User: The target is 50S ribosomal protein L29 from Fusobacterium, possibly just one domain of it, and the binder is an antibody Fv.
Target sequence: MTKLESTKKAICGQLGIKNREMVEEKLNSLAIDMLKRKNFLKKMNMTGKKNIEELSEKYTEITGRIIQKIKEINGIL
Starting design: VH: QVQLQESGAGLVKPSETLSLTCGVAGGSISSYYWSWIRQPPGKGLEWIGEINGSGRTNYNPSLKSRVTISVDTSKSQFSLKLSSVTAADTAVYYCARGWGRNTSLKVFGYWGQGTLVTVSS VL: DIQMTQSPSILSASVGDRVTITCRASQSIFVFLAWYQQKPGKAPTLVIYDASKLQSGVPSRFSGTESGTEFTLTISSLQPDDFATYYCQQYFDSPVTFGQGTKLEIK

Computed backbone of the complex, before any changes:
Amino acid sequence: MTKLESTKKAICGQLGIKNREMVEEKLNSLAIDMLKRKNFLKKMNMTGKKNIEELSEKYTEITGRIIQKIKEINGIL
Amino acid sequence: QVQLQESGAGLVKPSETLSLTCGVAGGSISSYYWSWIRQPPGKGLEWIGEINGSGRTNYNPSLKSRVTISVDTSKSQFSLKLSSVTAADTAVYYCARGWGRNTSLKVFGYWGQGTLVTVSS
Amino acid sequence: DIQMTQSPSILSASVGDRVTITCRASQSIFVFLAWYQQKPGKAPTLVIYDASKLQSGVPSRFSGTESGTEFTLTISSLQPDDFATYYCQQYFDSPVTFGQGTKLEIK
């Protein structure tokens, strides 16, 4: 199972999504952002203090997108 | 390192307007969202609203009809006006910076020291 | 608005104790929860974001967990500097809202 597919399955469980077909494209988009967010968090841990403000900014921007995408999916369901 | 400091009158009469200013040092005001948060004595915290460098605001619906937040980027300041105050508006008022430069993410890593405003005859 | 309910309101403990503070959201907020520490006469300081991630400079004895709408803050071995009031805060939906606080005091 790919990282993307396992992430989408986890999202479906968390959001209570029973009919993926209604939201498949938005689910893909959300899963991609969640994977990007995990990568930024890993980079923040690896860099110590170097570039922390820039990486923190990217992390917060992606977090805001994720929150918005969750609300969009919930508005459809 | 960003430093925030509240200033304004500590005593306001009922029905008048509470007015506070937050000075921002050690960082750019223009890119971030800035919030006012208050805490009545011995009680919890209440988010009042936010503004960014371009003047875009979001207010707590419970206070929206009485709240105006403004920004002056040339002075590196943002302000709060709360009209028609009552004793229920007595609180310590904090200014704070949210996370993110262009995205409002209301996690507050930088706070002012807070200033008590008492509403009393 | 999303209500955040903390328990207990007051927690008495001794240095070295393991303590747990609980926060419950009135609806799903996913992981979008922060914990703040506030000492008397001072502004709150951020301890945890994303339900479980430690803010830079926070001692590793602090940890956070999430299960559904229930969130916990745990201090594994209480130190004198940890006696304070703790607030949870959701940032999933506007207006952002805080729990009523848990005062952690010396026994």
């Amino acid at each position: 199972m790919t990282k993307l597919e396992s992430t989408k399955k986890a999202i479906c469980g968390q959001l209570g999504i029973k009919n993926r077909e209604m939201v498949e494209e938005k689910l893909n988009s959300l899963a991609i952002d969640m994977l990007k967010r995990k990568n930024f968090l890993k980079k923040m841990n690896m860099t110590g203090k170097k570039n922390i403000e820039e990486l923190s900014e990217k992390y917060t921007e992606i977090t805001g997108r994720i929150i918005q995408k969750i609300k969009e999916i919930n508005g459809i369901l | 390192q960003v430093q925030l400091q509240e200033s304004g009158a500590g005593l306001v009469k009922p029905s008048e307007t509470l007015s506070l200013t937050c000075g921002v040092a050690g960082g750019s005001i223009s890119s971030y969202y800035w919030s006012w948060i208050r805490q009545p004595p011995g009680k919890g915290l209440e988010w009042i609203g936010e503004i960014n460098g371009s003047g875009r605001t979001n207010y707590n619906p419970s206070l929206k009809s009485r709240v105006t937040i403004s920004v002056d980027t040339s002075k590196s300041q943002f302000s709060l006006k709360l009209s028609s105050v009552t004793a229920a508006d007595t609180a310590v008022y904090y200014c704070a910076r949210g996370w993110g430069r262009n995205t409002s993410l209301k996690v507050f890593g930088y706070w002012g020291q807070g200033t008590l405003v008492t509403v009393s005859s | 608005d999303i209500q955040m309910t903390q328990s207990p309101s007051i927690l008495s403990a001794s240095v070295g104790d393991r303590v747990t503070i609980t926060c419950r959201a009135s609806q799903s907020i996913f992981v979008f929860l922060a914990w703040y520490q506030q000492k008397p006469g001072k502004a709150p300081t951020l301890v945890i974001y994303d339900a479980s991630k430690l803010q830079s400079g926070v001692p590793s004895r602090f940890s956070g967990t999430e299960s559904g709408t229930e969130f916990t803050l745990t201090i594994s071995s209480l130190q004198p500097d940890d006696f304070a009031t703790y607030y949870c805060q959701q940032y999933f939906d506007s207006p952002v809202t805080f729990g009523q606080g848990t005062k952690l005091e010396i026994k």
What does the site look like?

Expert: It is a helical surface. With each chain numbered sequentially, the heavy chain meets the target's acidic Glu53 and Glu57 and its small Thr60 and Thr63. The light chain covers the target's hydrophobic Leu15, Leu41, Tyr59, Ile67 and Ile70, and pairs with its basic Arg37 and Lys71. Every structure and binding effect here is computed, not measured.

User: Each design builds on the incumbent, the best so far. Give me a call on light Phe30Gln: keep, cut, or indifferent?

Expert: Cut; predicted binding worsens. In CDR-L1, light Phe30 rests against target Leu15 and Ile70, whereas glutamine only grazes them. A flexible polar side chain probably covers this hydrophobic patch less well than a ring does. The starting design remains the incumbent.

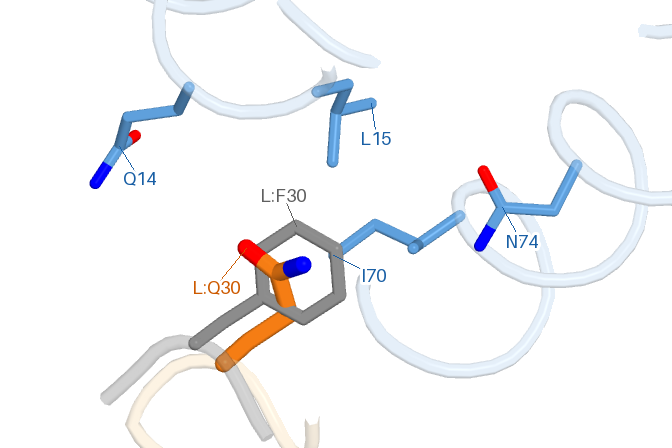
Light Phe30Gln near target Gln14, Leu15, Ile70 and Asn74, with the old side chain gray, the new one orange and the target's residues blue. Only one of the repeated predictions is pictured each time, with dashes for its possible hydrogen bonds; only those that persist from model to model count as bonds in the text.

User: Can you tell me whether light Tyr91Ala improves or worsens binding to the target?

Expert: It worsens predicted binding, so tyrosine stays. This CDR-L3 position hardly reaches target Ile67 with either side chain, so the contacts don't explain the loss. The larger residue may help support the surrounding loops.

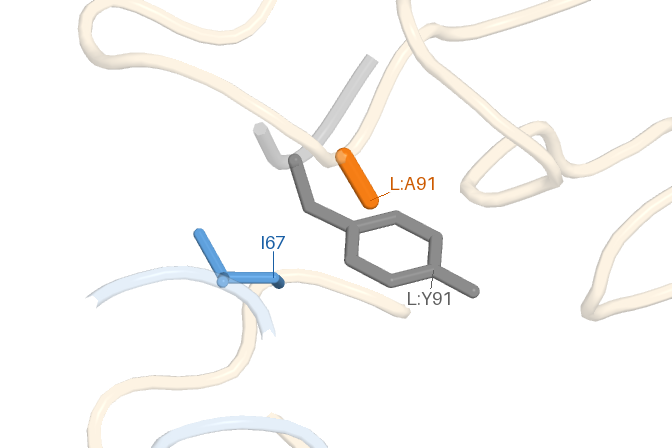
Light Tyr91Ala beside target Ile67.

User: Say whether combining heavy Leu105Val, heavy Val107Ile and light Val96Ala hurts or helps binding.

Expert: It helps in the prediction, and this design becomes the incumbent. In CDR-H3, heavy Val105 sits against target Thr60 and Thr63, as leucine did. Heavy Ile107 brushes target Tyr59 and Thr60, where valine had no lasting contact, and light position 96 in CDR-L3 has none before or after. The hydrophobic side chains may fit better at these sizes, but this design alone can't assign the credit.

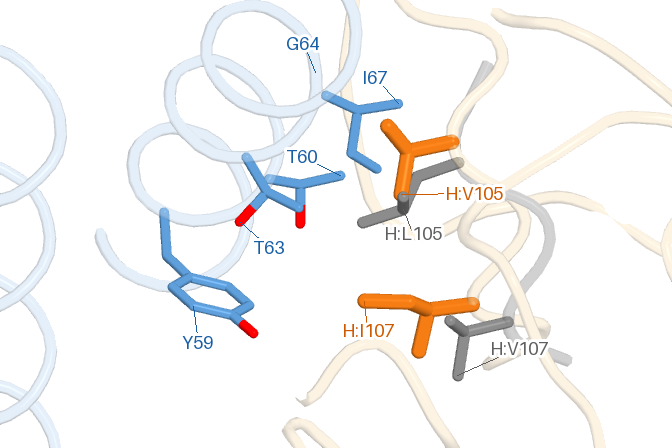
Heavy Leu105Val and Val107Ile with target Tyr59, Thr60, Thr63, Gly64 and Ile67.

User: Give me a call on light Phe30Tyr: keep, cut, or indifferent?

Expert: Keep; modelled binding improves, giving a new incumbent. The ring still lies against target Leu15 and Ile70, and trades its contact with target Gln14 for a hydrogen bond to target Asn74. Light Phe32 also gains contact with target Ile70. Tyrosine seems to suit the edge of this patch because it adds a polar tip while preserving the ring that glutamine lacks.

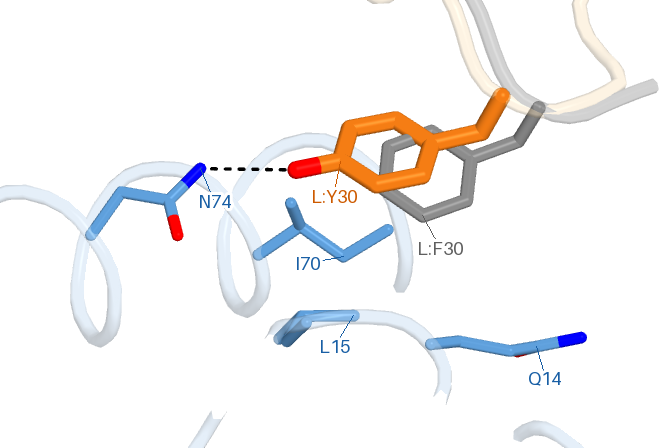
Light Phe30Tyr with target Gln14, Leu15, Ile70 and Asn74.

User: Can you tell me whether light Val31Asp improves or worsens binding?

Expert: It is predicted to worsen it, so valine stays. In CDR-L1, light Val31 only skims target Arg37, while aspartate forms a salt bridge with it. That arginine already pairs with light Asp50 in the starting design, so another carboxylate may bring repulsion, or cost more in lost hydration than the bridge repays.

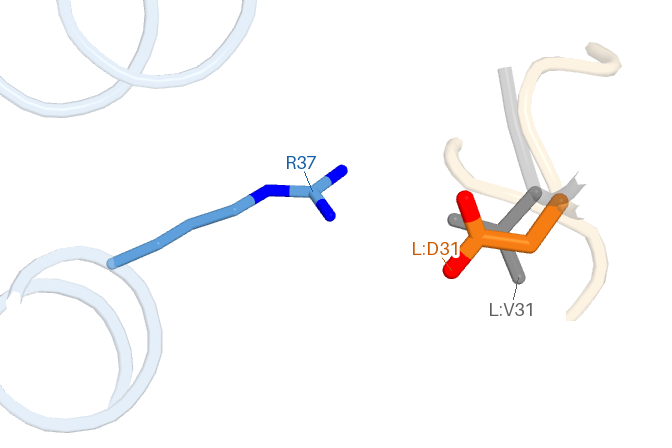
Light Val31Asp beside target Arg37.

User: Say whether light Tyr91Lys hurts or helps binding to the target.

Expert: Neither; computed binding is about level, and the incumbent keeps tyrosine. Both side chains make only glancing contact with target Thr63 and Ile67. Since lysine is tolerated and alanine is not, this position may need some length or bulk more than an aromatic ring.

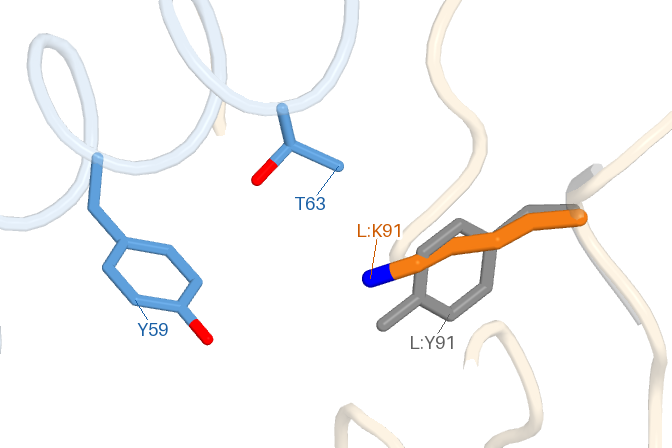
Light Tyr91Lys with target Tyr59 and Thr63.

User: Your call on light Phe92Thr: keep, cut, or indifferent?

Expert: Cut; predicted binding worsens sharply. Light Phe92 in CDR-L3 lies across target Ile67, Ile70 and Lys71, with a backbone hydrogen bond to that lysine. Threonine scarcely reaches them and loses the bond. Light Tyr30 also leaves target Leu15 and Asn74 for target Met34, and light Phe32 picks up target Ile66. The large ring appears both to cover hydrophobic surface and to hold the light chain in register.

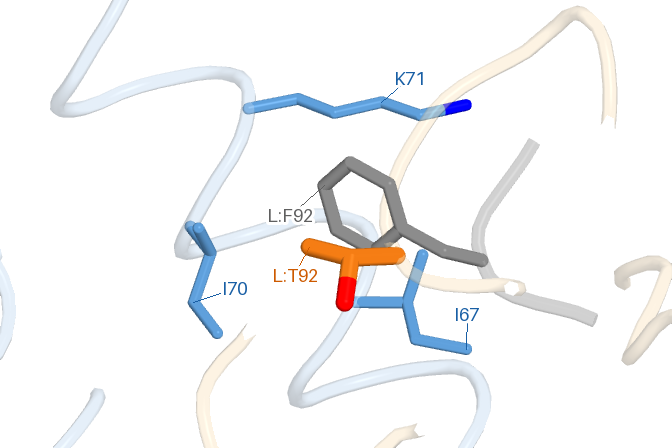
Light Phe92Thr with target Ile67, Ile70 and Lys71.

User: Can you tell me whether heavy Arg101Lys, heavy Thr103Gln and light Lys53Val together improve or worsen binding?

Expert: They worsen it in the model, and none is carried forward. In CDR-H3, heavy Lys101 keeps the salt bridge to target Glu57 and also leans against it, while heavy Gln103 gives up threonine's contact with target Thr60 for a hydrogen bond to the backbone of target Arg65. Light position 53 in CDR-L2 meets target Leu41 either way. Heavy Tyr32 loses its packing with target Glu57, as does heavy Val105 with target Thr63. Looser heavy-chain packing could explain the loss, but no single substitution can be blamed.

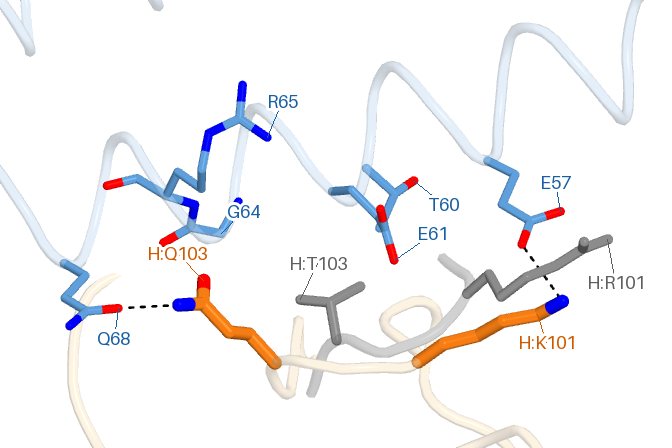
Heavy Thr103Gln and Arg101Lys with target Glu57, Thr60, Glu61 and Arg65.

User: Say whether heavy Trp99Phe, heavy Ile107Val and light Tyr30Phe together hurt or help.

Expert: They hurt predicted binding badly, so the incumbent stands. In CDR-H3, heavy Trp99 spans target Ser56 and Thr60, but phenylalanine retains only the threonine. Heavy position 107 loses its faint touch on target Thr60. Light Phe30 keeps the hydrophobic contacts and regains target Gln14, but cannot hydrogen-bond to target Asn74. Although heavy Asn102 gains a backbone hydrogen bond to target Glu61, heavy Thr103 and Val105 loosen from target Thr60, and heavy Tyr32 from target Glu57. The cost may be spread across these changes.

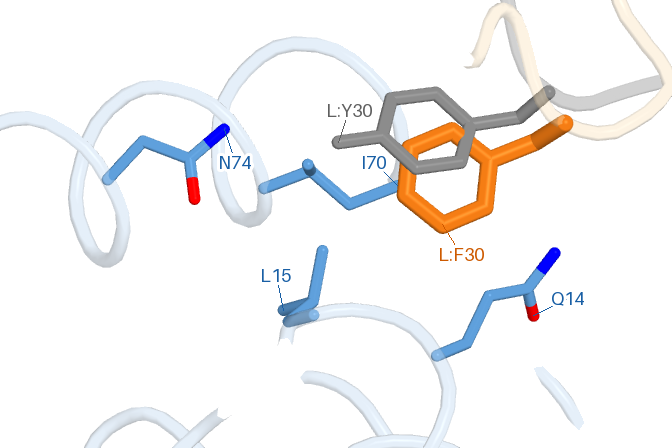
Light Tyr30Phe with target Gln14, Leu15, Ile70 and Asn74.

User: Give me a call on heavy Tyr110His: keep, cut, or indifferent?

Expert: Indifferent; expected binding is flat, and tyrosine stays. Either ring at this CDR-H3 position only just reaches target Glu53, suggesting a peripheral role. Heavy Arg97 gains a salt bridge to that glutamate without evident benefit.

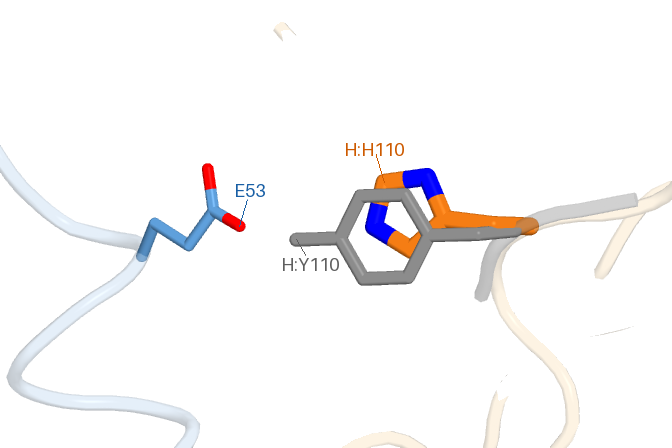
Heavy Tyr110His beside target Glu53.

User: Can you tell me whether heavy Val105Leu improves or worsens binding?

Expert: It greatly worsens predicted binding, so valine is retained. Leucine still meets target Thr60 and Thr63, but packing is lost between heavy Tyr32 and target Glu57, heavy Thr103 and target Thr60, and light Phe32 and target Ile70. The longer side chain may prop its neighbours away from the helix. This isolated reversal suggests that valine contributes to the earlier combined gain.

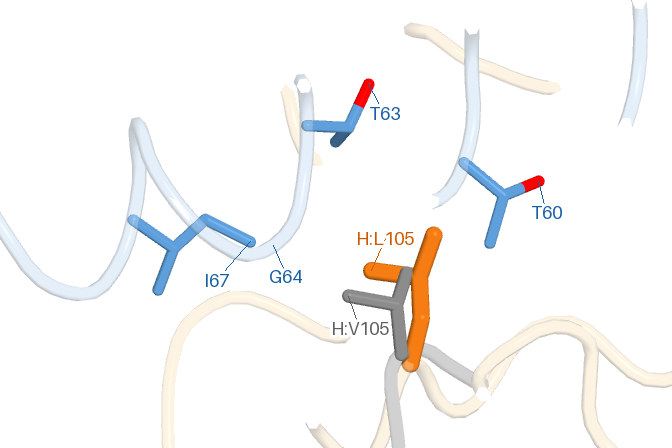
Heavy Val105Leu with target Thr60, Thr63, Gly64 and Ile67.

User: Say whether light Phe32Ile hurts or helps binding.

Expert: It hurts by a wide margin in the prediction and is dropped. This CDR-L1 ring bridges target Thr63, Ile67 and Ile70, of which isoleucine holds only Ile67. Light Tyr30 gains target Met34 and Ile66, but heavy Tyr32, Thr103 and Val105 lose their packing with target Glu57, Thr60 and Thr63, respectively. Hydrophobicity alone seems insufficient here, and the ring's broad, flat shape probably helps seat both chains.

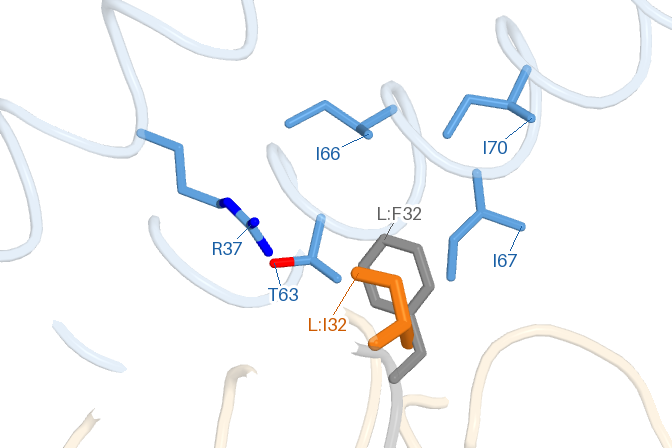
Light Phe32Ile with target Arg37, Thr63, Ile66, Ile67 and Ile70.

User: Give me a call on heavy Trp99Phe, Thr103Tyr and Val105Leu together: keep, cut, or indifferent?

Expert: Cut; computed binding falls steeply. Heavy Phe99 keeps target Thr60 but loses target Ser56, heavy position 103 shifts from target Thr60 to target Gly64, Arg65 and Gln68, and heavy Leu105 retains valine's contacts. Light Tyr91 settles against target Ile67, while light Tyr30 loses its bond to target Asn74 and heavy Tyr32 its packing with target Glu57. The leucine is very costly by itself, so the effects of its companions remain unclear.

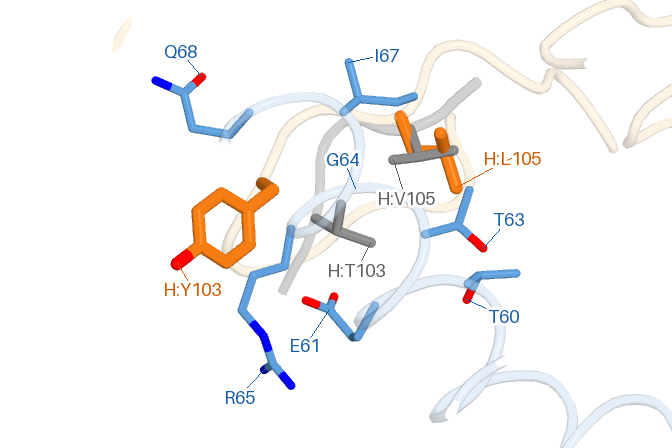
Heavy Val105Leu and Thr103Tyr with target Thr60, Thr63, Gly64, Arg65 and Gln68.

User: Can you tell me whether light Lys53Val alone improves or worsens binding?

Expert: Neither; it looks neutral in the model, and lysine stays. Both residues rest against target Leu41, so the contact probably relies on side-chain carbons rather than charge. This points toward heavy Arg101Lys, heavy Thr103Gln or both as the source of the loss when they accompany it.

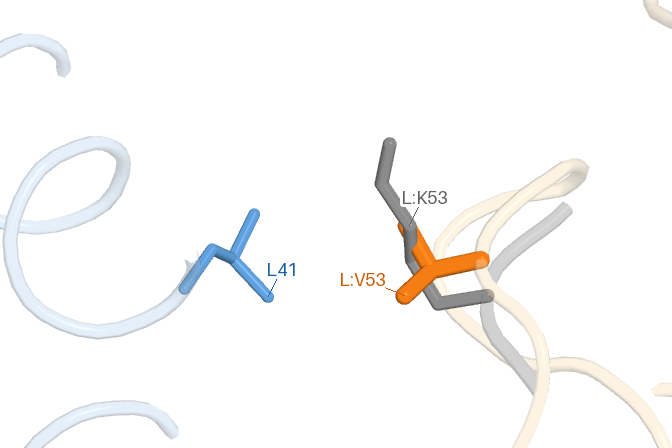
Light Lys53Val beside target Leu41.

User: Say whether heavy Trp99Gln hurts or helps binding.

Expert: It helps predicted binding, and this design becomes the incumbent. Tryptophan's packing against target Ser56 and Thr60 gives way to a hydrogen bond from glutamine to that serine. These small hydroxyl-bearing target residues plausibly suit a slender amide better than a bulky ring.

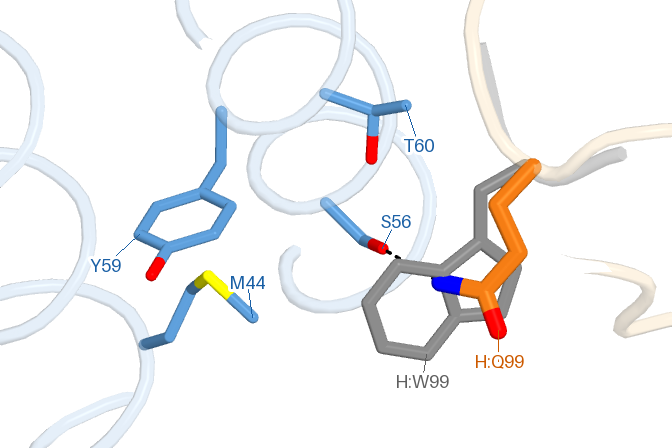
Heavy Trp99Gln with target Met44, Ser56, Tyr59 and Thr60.

User: Your call on heavy Gln99Gly: keep, cut, or indifferent?

Expert: Cut; modelled binding worsens. Glycine loses the hydrogen bond to target Ser56 and merely grazes target Thr60, with which heavy Thr103 also loses its packing. Heavy Tyr32 and Arg97 switch their polar contacts from target Glu57 to target Glu53, while heavy Ser31 moves against target Glu57. Glutamine's advantage therefore seems to involve its hydrogen bond, beyond simply removing bulk, though glycine may also make the loop too flexible.

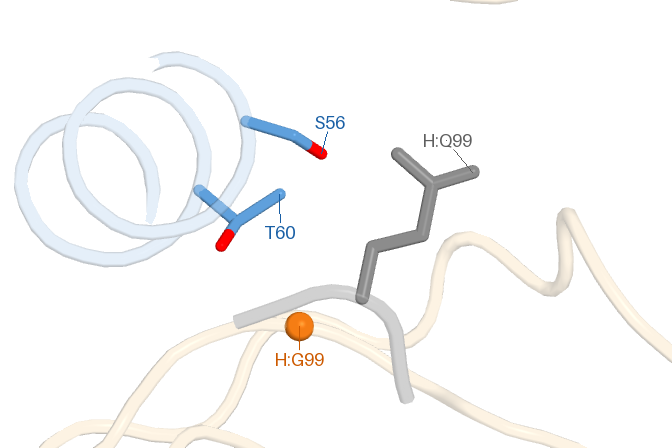
Heavy Gln99Gly with target Ser56 and Thr60.

User: Which design comes out best overall?

Expert: The one carrying heavy Trp99Gln, Leu105Val and Val107Ile with light Phe30Tyr and Val96Ala. Its predicted binding is far better than the starting design's, and its interface is modelled with confidence.
Final design: VH: QVQLQESGAGLVKPSETLSLTCGVAGGSISSYYWSWIRQPPGKGLEWIGEINGSGRTNYNPSLKSRVTISVDTSKSQFSLKLSSVTAADTAVYYCARGQGRNTSVKIFGYWGQGTLVTVSS VL: DIQMTQSPSILSASVGDRVTITCRASQSIYVFLAWYQQKPGKAPTLVIYDASKLQSGVPSRFSGTESGTEFTLTISSLQPDDFATYYCQQYFDSPATFGQGTKLEIK

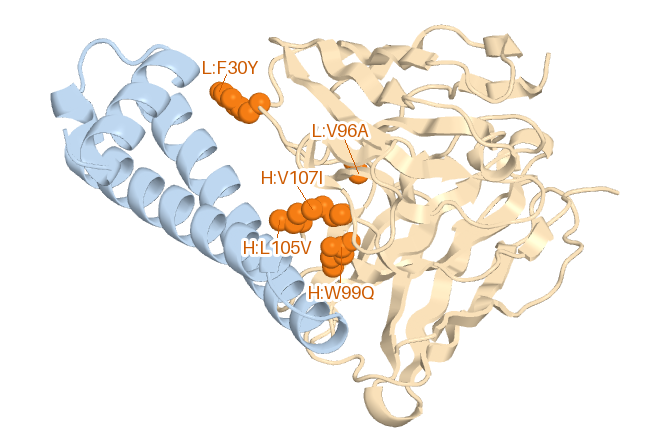
The whole final complex, with the target pale blue, the binder pale orange and the side chains that differ from the start as orange spheres.

User: What does this target want from a binder?

Expert: The predictions favor aromatic rings over the target's hydrophobic patch: light Phe32 and Phe92 on target Ile67 and Ile70, and light Tyr30 covering target Leu15 while bonding to target Asn74. Along the polar stretch they favor less bulk, with heavy Gln99 bonding to target Ser56 and a compact heavy Val105 against target Thr60 and Thr63.

Around these, heavy Thr103 meets target Thr60 and Glu61, heavy Tyr32 and Arg97 engage target Glu57, light Tyr49 and Asp50 hold target Tyr59, and light Asp50 and Asp93 pair with target Arg37 and Lys71, respectively. None of those positions is varied alone, so their importance is less certain.

The predictions disfavor replacing the light-chain rings at 30, 32 and 92 with smaller nonaromatic residues, placing leucine at heavy 105, trimming heavy 99 to glycine or light 91 to alanine, and adding aspartate at light 31, even though it makes a salt bridge.